# Mutating an antibody Fv against human CHERP

A lysine on a helix of human calcium homeostasis endoplasmic reticulum protein (CHERP) sits among acidic and aromatic side chains of the starting antibody Fv, within reach of both VH and VL. All structures here are computed, and every statement about binding comes from a prediction rather than a measurement.

Target sequence: ETQLDMNEFDNLLQPIIDTCTKDAISAGKNWMFSNAKSPPHCELMAGHLRNRITADGAHFELRLHLIYLINDVLHHCQRKQARELLAALQKVVVPIYCTSFLAVEEDKQQKIARLLQLWEKNGYFDDSIIQQLQSPALGLG

Starting Fv: VH: EVQLVQSGAEVKKPGESLRISCKGSGYTFTSYYMHWVRQAPGQGLEWMGGINPSGGSTGYNQKFKGRVTISADKSISTAYLQWSSLKASDTAMYYCARDFWSGYEDYFDYWGQGTLVTVSS VL: AIQLTQSPSSLSASVGDRVTITCSATESVNYMHWYLQKPGQSPQLLIYDTSNRATGVPDRFSGSGSGTDFTLKISRVEAEDVGVYYCQQYDDYPLTFGQGTKVEIK

Modelled complex:
Amino acid sequence: ETQLDMNEFDNLLQPIIDTCTKDAISAGKNWMFSNAKSPPHCELMAGHLRNRITADGAHFELRLHLIYLINDVLHHCQRKQARELLAALQKVVVPIYCTSFLAVEEDKQQKIARLLQLWEKNGYFDDSIIQQLQSPALGLG
Amino acid sequence: EVQLVQSGAEVKKPGESLRISCKGSGYTFTSYYMHWVRQAPGQGLEWMGGINPSGGSTGYNQKFKGRVTISADKSISTAYLQWSSLKASDTAMYYCARDFWSGYEDYFDYWGQGTLVTVSS
Amino acid sequence: AIQLTQSPSSLSASVGDRVTITCSATESVNYMHWYLQKPGQSPQLLIYDTSNRATGVPDRFSGSGSGTDFTLKISRVEAEDVGVYYCQQYDDYPLTFGQGTKVEIK
């Protein structure tokens, strides 16, 4: 059975949620790469982020800051060719993005949409995922 | 108003030690990384390294690792660049630069005025 | 390390000319930043994230590009635009700058 220290993960996520410094993002990312030991480990980490971000009552800052973590992880997955972690994030990005986008008004939506533009440019996701992200109500199916 | 004020010009001999400083004001010093950039006479810009002043963690360009030490004193909002033994090739203008992080991208949004270090016998 | 090569190395322009400066990277980068160092001054941010103008930068300056090829343009150059322009990447350590493009105004 796949096990991760989720208390340790949450301890690293909390500074990201609260203050979202570059150092906090880097610590969370490094922890995820250190624990990316197998596809089930990657899926546990990605699913945990999805659960935190899509939870009822999650504040926009929590959602945005953890999406910034995901963005940094996606970048380094591509540079490091970390295919299993990338694949795990690809499975959860639609509910993460679409829930966060639909929960806010135009000015905050633009912050989230900026990330979609970067993800499309960098080729992190196939066309099917991108289409769902571009039509957020359809993405939440 | 964000300002980065560096210590004054230095004239030194090879083998001497030196510490130059960069004081940040008009912002929360510990919230932004600080970098040092070298410009040798008549040449371009070269990144030397940076520091997170909150916890003191550093990163160096391998070219300068072991040659310089980057540090910070957050109680006085000041970053430092230090040599234990200067060489003539250390003659250059040295800039500090503040790292602005937007959540997904970094760039140097404010720069100090520069500190000229001249190393000659 | 990701090496950045600017072209041209120098140029001389008349006020009102269009100026184009290119920056080529040895590897694909997501972001390119541009700085201007006026004579006797420290560098200052012009363009961040490839195409965004820094606060106070006139709209005659624009940036574009992707992959390995990035461009800085000045639509109508002014006398105050004299200096050395540098591109810079922050995609991977060590951080690197281009070698610089000296712009003189005649």
């Amino acid at each position: 059975e796949t096990q991760l220290d989720m208390n340790e993960f949450d301890n690293l996520l909390q500074p990201i949620i609260d203050t979202c410094t570059k150092d906090a993002i880097s610590a969370g990312k490094n922890w995820m790469f250190s624990n990316a030991k197998s596809p089930p480990h990657c899926e546990l980490m990605a699913g945990h982020l999805r659960n935190r971000i899509t939870a009822d009552g999650a504040h926009f800052e929590l959602r945005l800051h953890l999406i910034y973590l995901i963005n940094d992880v996606l970048h380094h997955c591509q540079r490091k060719q970390a295919r299993e972690l990338l694949a795990a994030l690809q499975k959860v990005v639609v509910p993460i993005y679409c829930t966060s986008f639909l929960a806010v008004e135009e000015d905050k939506q633009q912050k989230i949409a900026r990330l979609l533009q970067l993800w499309e440019k960098n080729g992190y996701f196939d066309d099917s995922i991108i289409q769902q992200l571009q039509s957020p109500a359809l993405g939440l199916g | 108003e964000v300002q980065l004020v560096q210590s004054g010009a230095e004239v030194k001999k090879p083998g001497e030690s030196l510490r130059i400083s960069c004081k940040g004001s008009g912002y929360t010093f510990t919230s932004y990384y600080m970098h040092w950039v070298r410009q040798a006479p008549g040449q371009g810009l070269e990144w030397m390294g940076g520091i997170n002043p909150s916890g003191g963690s550093t990163g160096y360009n391998q070219k300068f690792k072991g040659r310089v030490t980057i540090s910070a004193d957050k109680s006085i909002s000041t970053a430092y660049l230090q040599w234990s033994s200067l060489k003539a090739s250390d003659t250059a203008m040295y800039y500090c630069a503040r790292d602005f992080w937007s959540g997904y991208e970094d760039y140097f949004d404010y720069w100090g005025q520069g500190t000229l270090v001249t190393v000659s016998s | 390390a990701i090496q950045l090569t600017q072209s041209p190395s120098s140029l001389s322009a008349s006020v009102g000319d269009r100026v184009t400066i290119t920056c080529s990277a040895t590897e694909s980068v997501n972001y390119m930043h541009w700085y201007l160092q006026k004579p006797g001054q420290s560098p200052q941010l012009l363009i961040y994230d490839t195409s965004n103008r820094a606060t106070g930068v006139p709209d005659r300056f624009s940036g574009s590009g992707s992959g390995t090829d990035f461009t800085l343009k000045i639509s109508r150059v002014e006398a105050e635009d004299v200096g050395v322009y540098y591109c810079q990447q922050y995609d991977d350590y060590p951080l690197t700058f281009g070698q610089g493009t000296k712009v003189e105004i005649k």

Numbering runs sequentially along each chain, and antibody residues are marked VH or VL.

The lysine, target K22, forms salt bridges with VH D99 and D106 and a hydrogen bond with VL Y90. VH W101 lies against it and against target C20, T21 and I25. Elsewhere, VH Y104 covers target Y68, R114 and L115, VL Y31 meets target L118, and VL D92 pairs with target R79.

## Candidate 1: VH N52H, W101M and D106W

Together, VH N52H, W101M and D106W are predicted to impair binding, so the starting design stays. The original residues supply a hydrogen bond to target D23, a broad ring against the patch around K22, and a salt bridge to K22 itself. The mutant has no reliable pose, leaving its contacts and each mutation's share of the loss unknown.

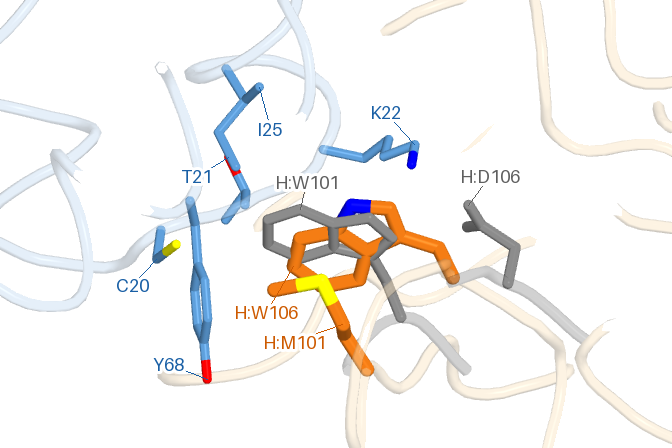
VH D106W and W101M near target C20, T21, K22, I25 and Y68, with old side chains gray, new ones orange and target residues blue. Here and below, any dashes link polar atoms that lie close in one sampled model; the text counts only contacts that most of the models share.

## Candidate 2: VH D106Y with VL T50A and Y90W

VH D106Y with VL T50A and Y90W is predicted to improve binding greatly, making this the best design so far. VH Y106 gives up the salt bridge to target K22 and only grazes D72, while VL W90 loses its predecessor's hydrogen bond. VL A50 settles against target K121, where threonine had no lasting contact.

VH E105 also gains a salt bridge to target R114, and VL N30 engages target H75 and Q78. These gains may outweigh the losses, but no single mutation can be credited.

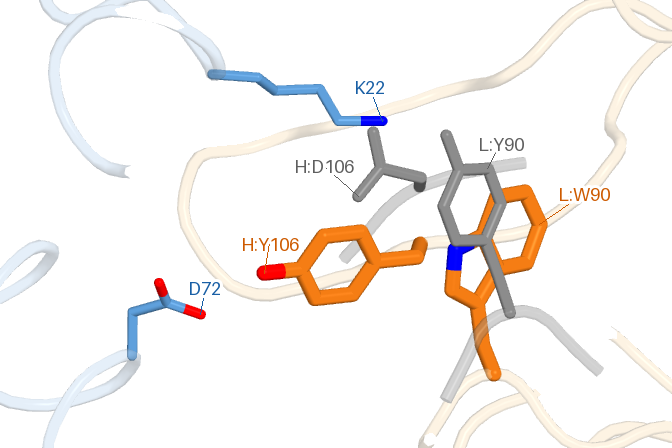
VH D106Y and VL Y90W with target K22 and D72.

## Candidate 3: VH Y106D with VL S28D and M32L

Predicted binding is about the same after VH Y106D with VL S28D and M32L, and candidate 2 is retained. VH D106 restores the bridge to target K22. VL position 28 still only brushes target R79, and VL position 32 stays out of contact. The previous gain therefore seems not to require VH Y106.

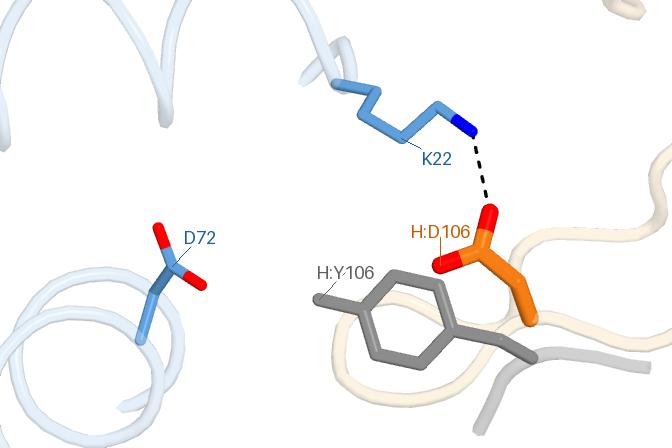
VH Y106D with target K22 and D72.

## Candidate 4: VH W101D with VL Y31S

Combining VH W101D with VL Y31S is predicted to impair binding severely, and both are discarded. VH W101 covers the patch around target K22, while VL Y31 hydrogen-bonds to target N71 and rests against H75 and L118. No dependable pose emerges for the mutant. Small polar side chains probably cannot replace the surface that these rings bury.

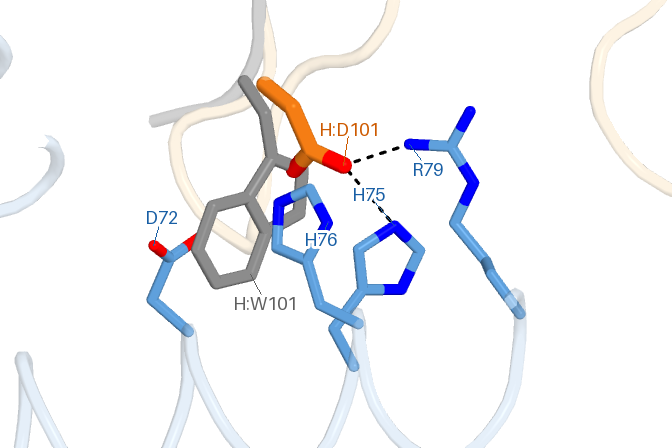
VH W101D, with the old binder overlaid on the new pose, near target D72, H75, H76 and R79.

## Candidate 5: VH W101S, Y104S and Y106E

VH W101S, Y104S and Y106E are predicted to impair binding greatly, leaving candidate 2 in place. They remove the tryptophan beside target K22, the ring against Y68 and L115, and a marginal contact with D72. The mutant cannot be placed with confidence, but lost aromatic packing is again a plausible cause.

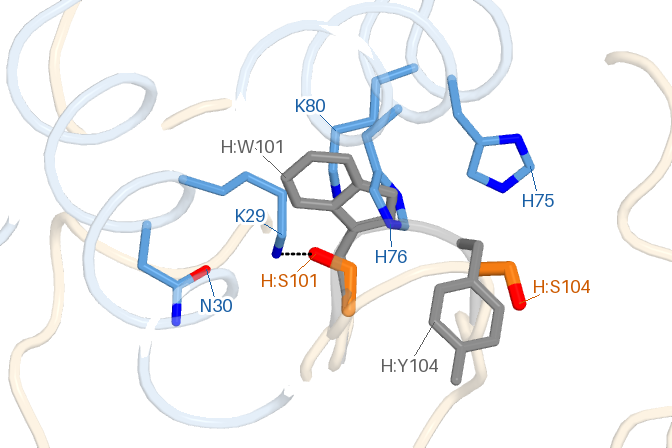
VH W101S and Y104S, with the old binder overlaid on the new pose, near target K29, N30, H75, H76 and K80.

## Candidate 6: VH D99E

VH D99E alone leaves predicted binding essentially unchanged and is not adopted. Glutamate, one methylene longer, keeps the salt bridge to target K22 and adds packing against it, while VL D91 loses a backbone hydrogen bond to target H75. Either acid appears to suit this lysine.

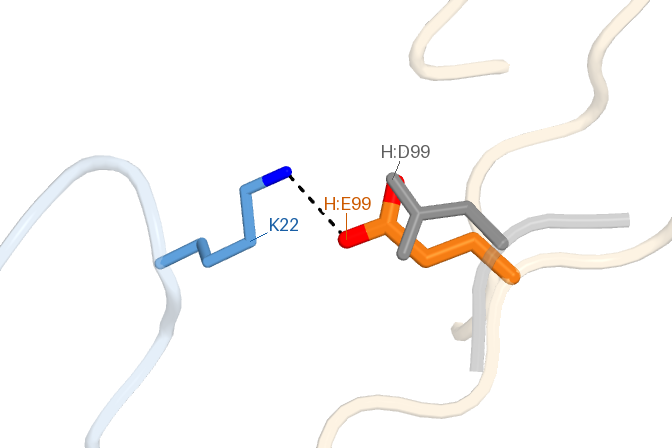
VH D99E with target K22.

## Candidate 7: VH D99E and Y106D

Pairing VH D99E with Y106D is predicted to improve binding slightly, giving a new best design so far. VH E99 keeps its bridge to target K22, and VH D106 trades a glancing contact with target D72 for a bridge to that same lysine. VL D91 no longer lies against target R79. Neither mutation helped in its earlier setting, so the small benefit may depend on their combination.

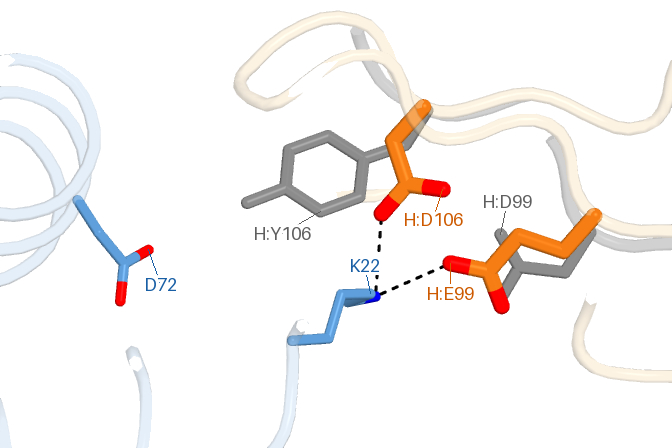
VH Y106D and D99E with target K22 and D72.

## Candidate 8: VH S57T with VL Q88L

VH S57T with VL Q88L makes little difference to predicted binding, so candidate 7 stands. VH position 57 loses a faint contact with target D23, and VL position 88 has no steady contact in either form. VL D91 gains packing and a salt bridge with target R79, without evident benefit.

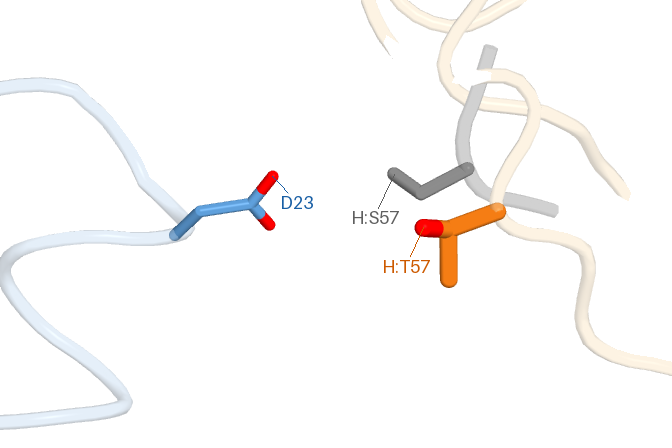
VH S57T with target D23.

## Candidate 9: VH G103L with VL Y31N and D91S

The combination of VH G103L with VL Y31N and D91S is predicted to impair binding sharply and is dropped. VH L103 gains packing against target Y68, and VL S91 makes backbone hydrogen bonds to target H75 and R79. However, VL N31 loses the tyrosine's contacts with target N71 and L118 and scarcely reaches H75. Its neighbor, VL N30, loses hydrogen bonds to target Q78 and K121. The missing ring is a likely cause, consistent with candidate 4, although neither candidate isolates it.

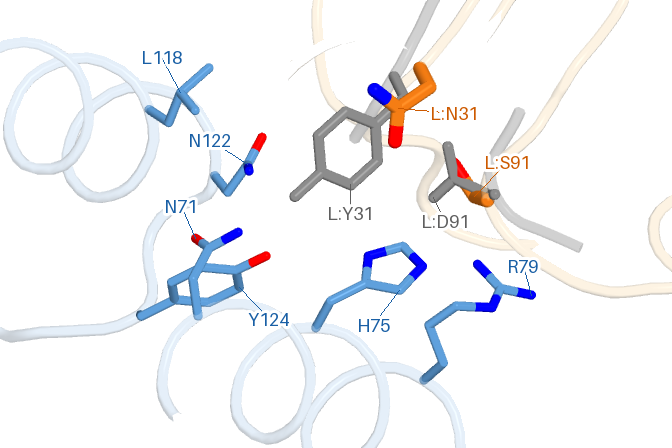
VL D91S and Y31N with target N71, H75, R79, L118, N122 and Y124.

## Candidate 10: VH M34I with VL M32L

With VH M34I and VL M32L, predicted binding holds level, and neither is kept. Neither position steadily contacts CHERP before or after. Small shifts elsewhere may cancel: VH S102 and Y104 gain hydrogen bonds, while VL A50 leaves target K121.

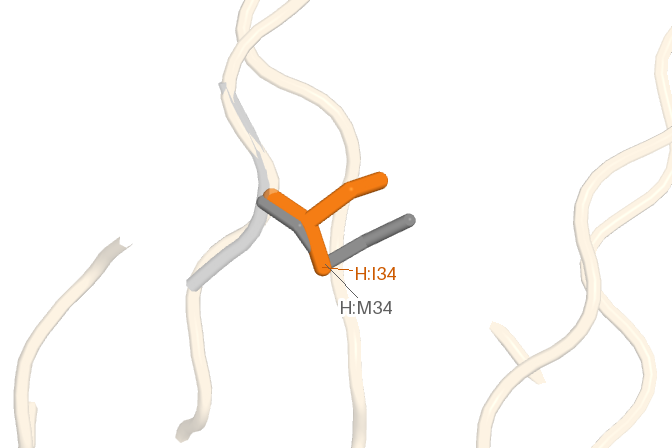
VH M34I, with no target residue near enough to draw.

## Candidate 11: VH E99D, S102T and D106E

VH E99D, S102T and D106E are predicted to leave binding much as it was, so candidate 7 remains. The exchanged acids both still pair with target K22, suggesting that charge matters more than length here. VH T102, like the serine, only skims target Y68.

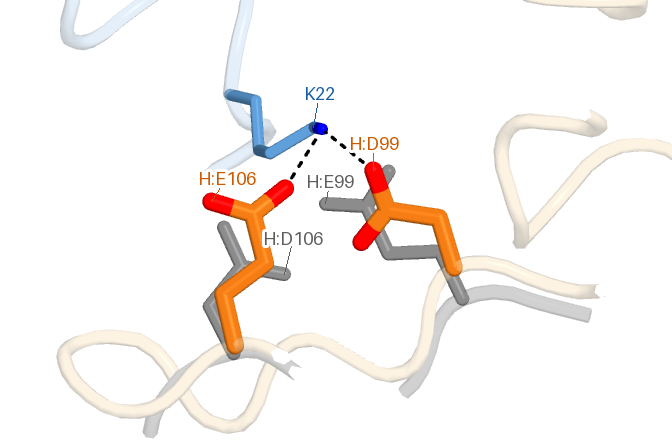
VH D106E and E99D with target K22.

## Candidate 12: VH G50A and S102E with VL S28Q

VH G50A and S102E with VL S28Q are predicted to improve binding slightly, and all are carried forward. VH E102 replaces a faint contact at target Y68 with a salt bridge to K111. VL Q28 hydrogen-bonds to the backbone of target N122, whereas serine only brushed R79. VH A50, like glycine, makes no steady contact.

The longer polar side chains plausibly help by reaching new partners, perhaps offset by the lost bridge between VH E105 and target R114.

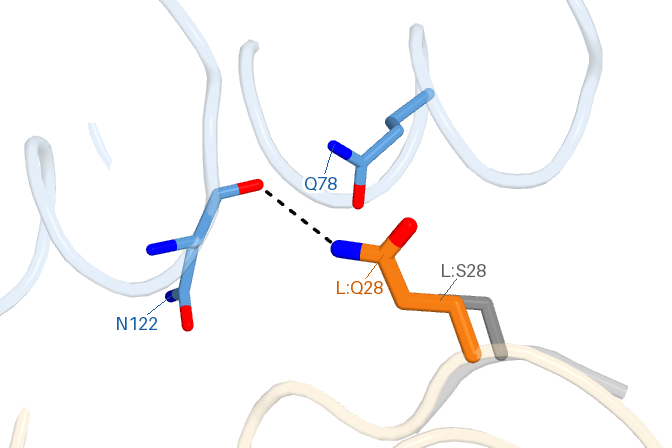
VL S28Q with target Q78 and N122.

## Candidate 13: VH Y104I with VL D91L

VH Y104I with VL D91L is predicted to impair binding greatly, and candidate 12 is retained. VH I104 still meets target Y68, R114, L115 and L118, but has no hydroxyl to bond to the K111 backbone. VL L91 lies against target R79 and loses the aspartate's contacts with H75. The new polar contacts of VH E102 and VL Q28 disappear too. Hydrophobic contact alone seems insufficient, though either mutation could be responsible.

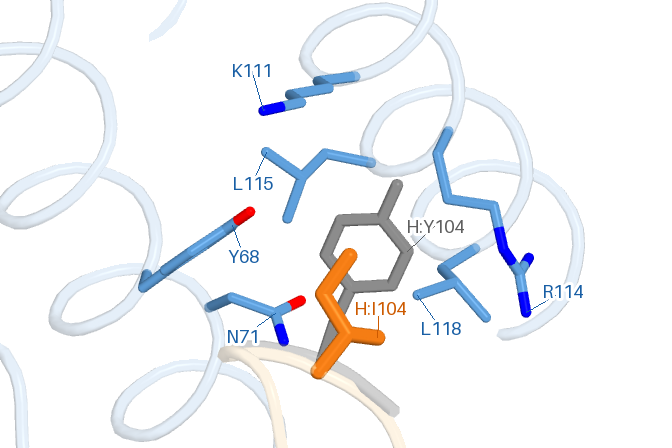
VH Y104I with target Y68, N71, K111, R114, L115 and L118.

## Candidate 14: VH D106W

VH D106W has no appreciable effect on predicted binding and is not kept. Tryptophan gives up the bridge to target K22 and merely grazes D72, while VH E99 adds packing against the lysine. This tolerance suggests that candidate 1 suffered from its other mutations, although the backgrounds differ.

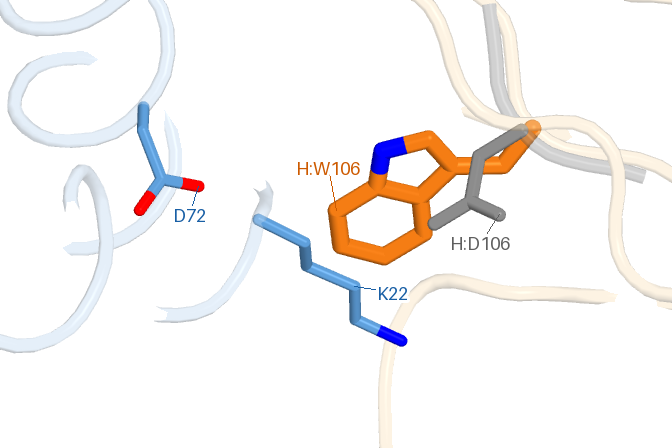
VH D106W with target K22 and D72.

## The final design

Candidate 12 is the best overall and is predicted to bind far better than the start, with a confidently modelled interface. It carries VH G50A, D99E and S102E, and VL S28Q, T50A and Y90W.

Final Fv: VH: EVQLVQSGAEVKKPGESLRISCKGSGYTFTSYYMHWVRQAPGQGLEWMGAINPSGGSTGYNQKFKGRVTISADKSISTAYLQWSSLKASDTAMYYCAREFWEGYEDYFDYWGQGTLVTVSS VL: AIQLTQSPSSLSASVGDRVTITCSATEQVNYMHWYLQKPGQSPQLLIYDASNRATGVPDRFSGSGSGTDFTLKISRVEAEDVGVYYCQQWDDYPLTFGQGTKVEIK

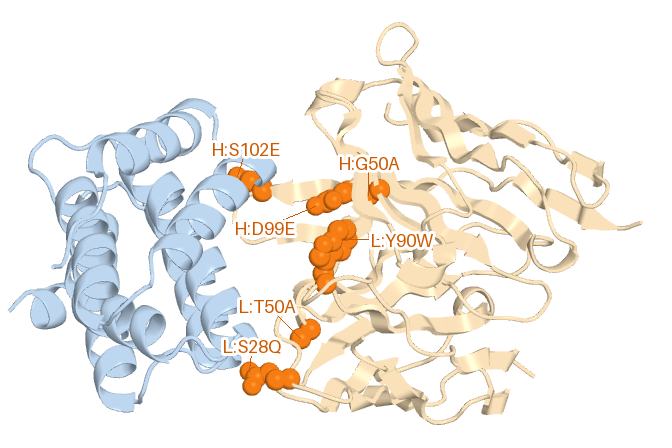
The final complex, with CHERP pale blue, the Fv pale orange and side chains that differ from the start as orange spheres.

## What CHERP wants from a binder

The predictions favor an aromatic core: VH W101 beside target K22, VH Y104 against target Y68 and L115, and VL Y31 against target H75 and L118. They also favor VL A50 and W90, which arrive together in the largest gain.

Around this core, acids suit the target's basic residues. Either aspartate or glutamate at VH 99 pairs with target K22, while VH 106 accepts acids or aromatics. Longer polar side chains at VH 102 and VL 28 may add a little.

Avoid replacing the core rings with small polar or aliphatic residues, and be cautious with VL D91. Every candidate predicted to impair binding loses at least one core ring, though always alongside other mutations.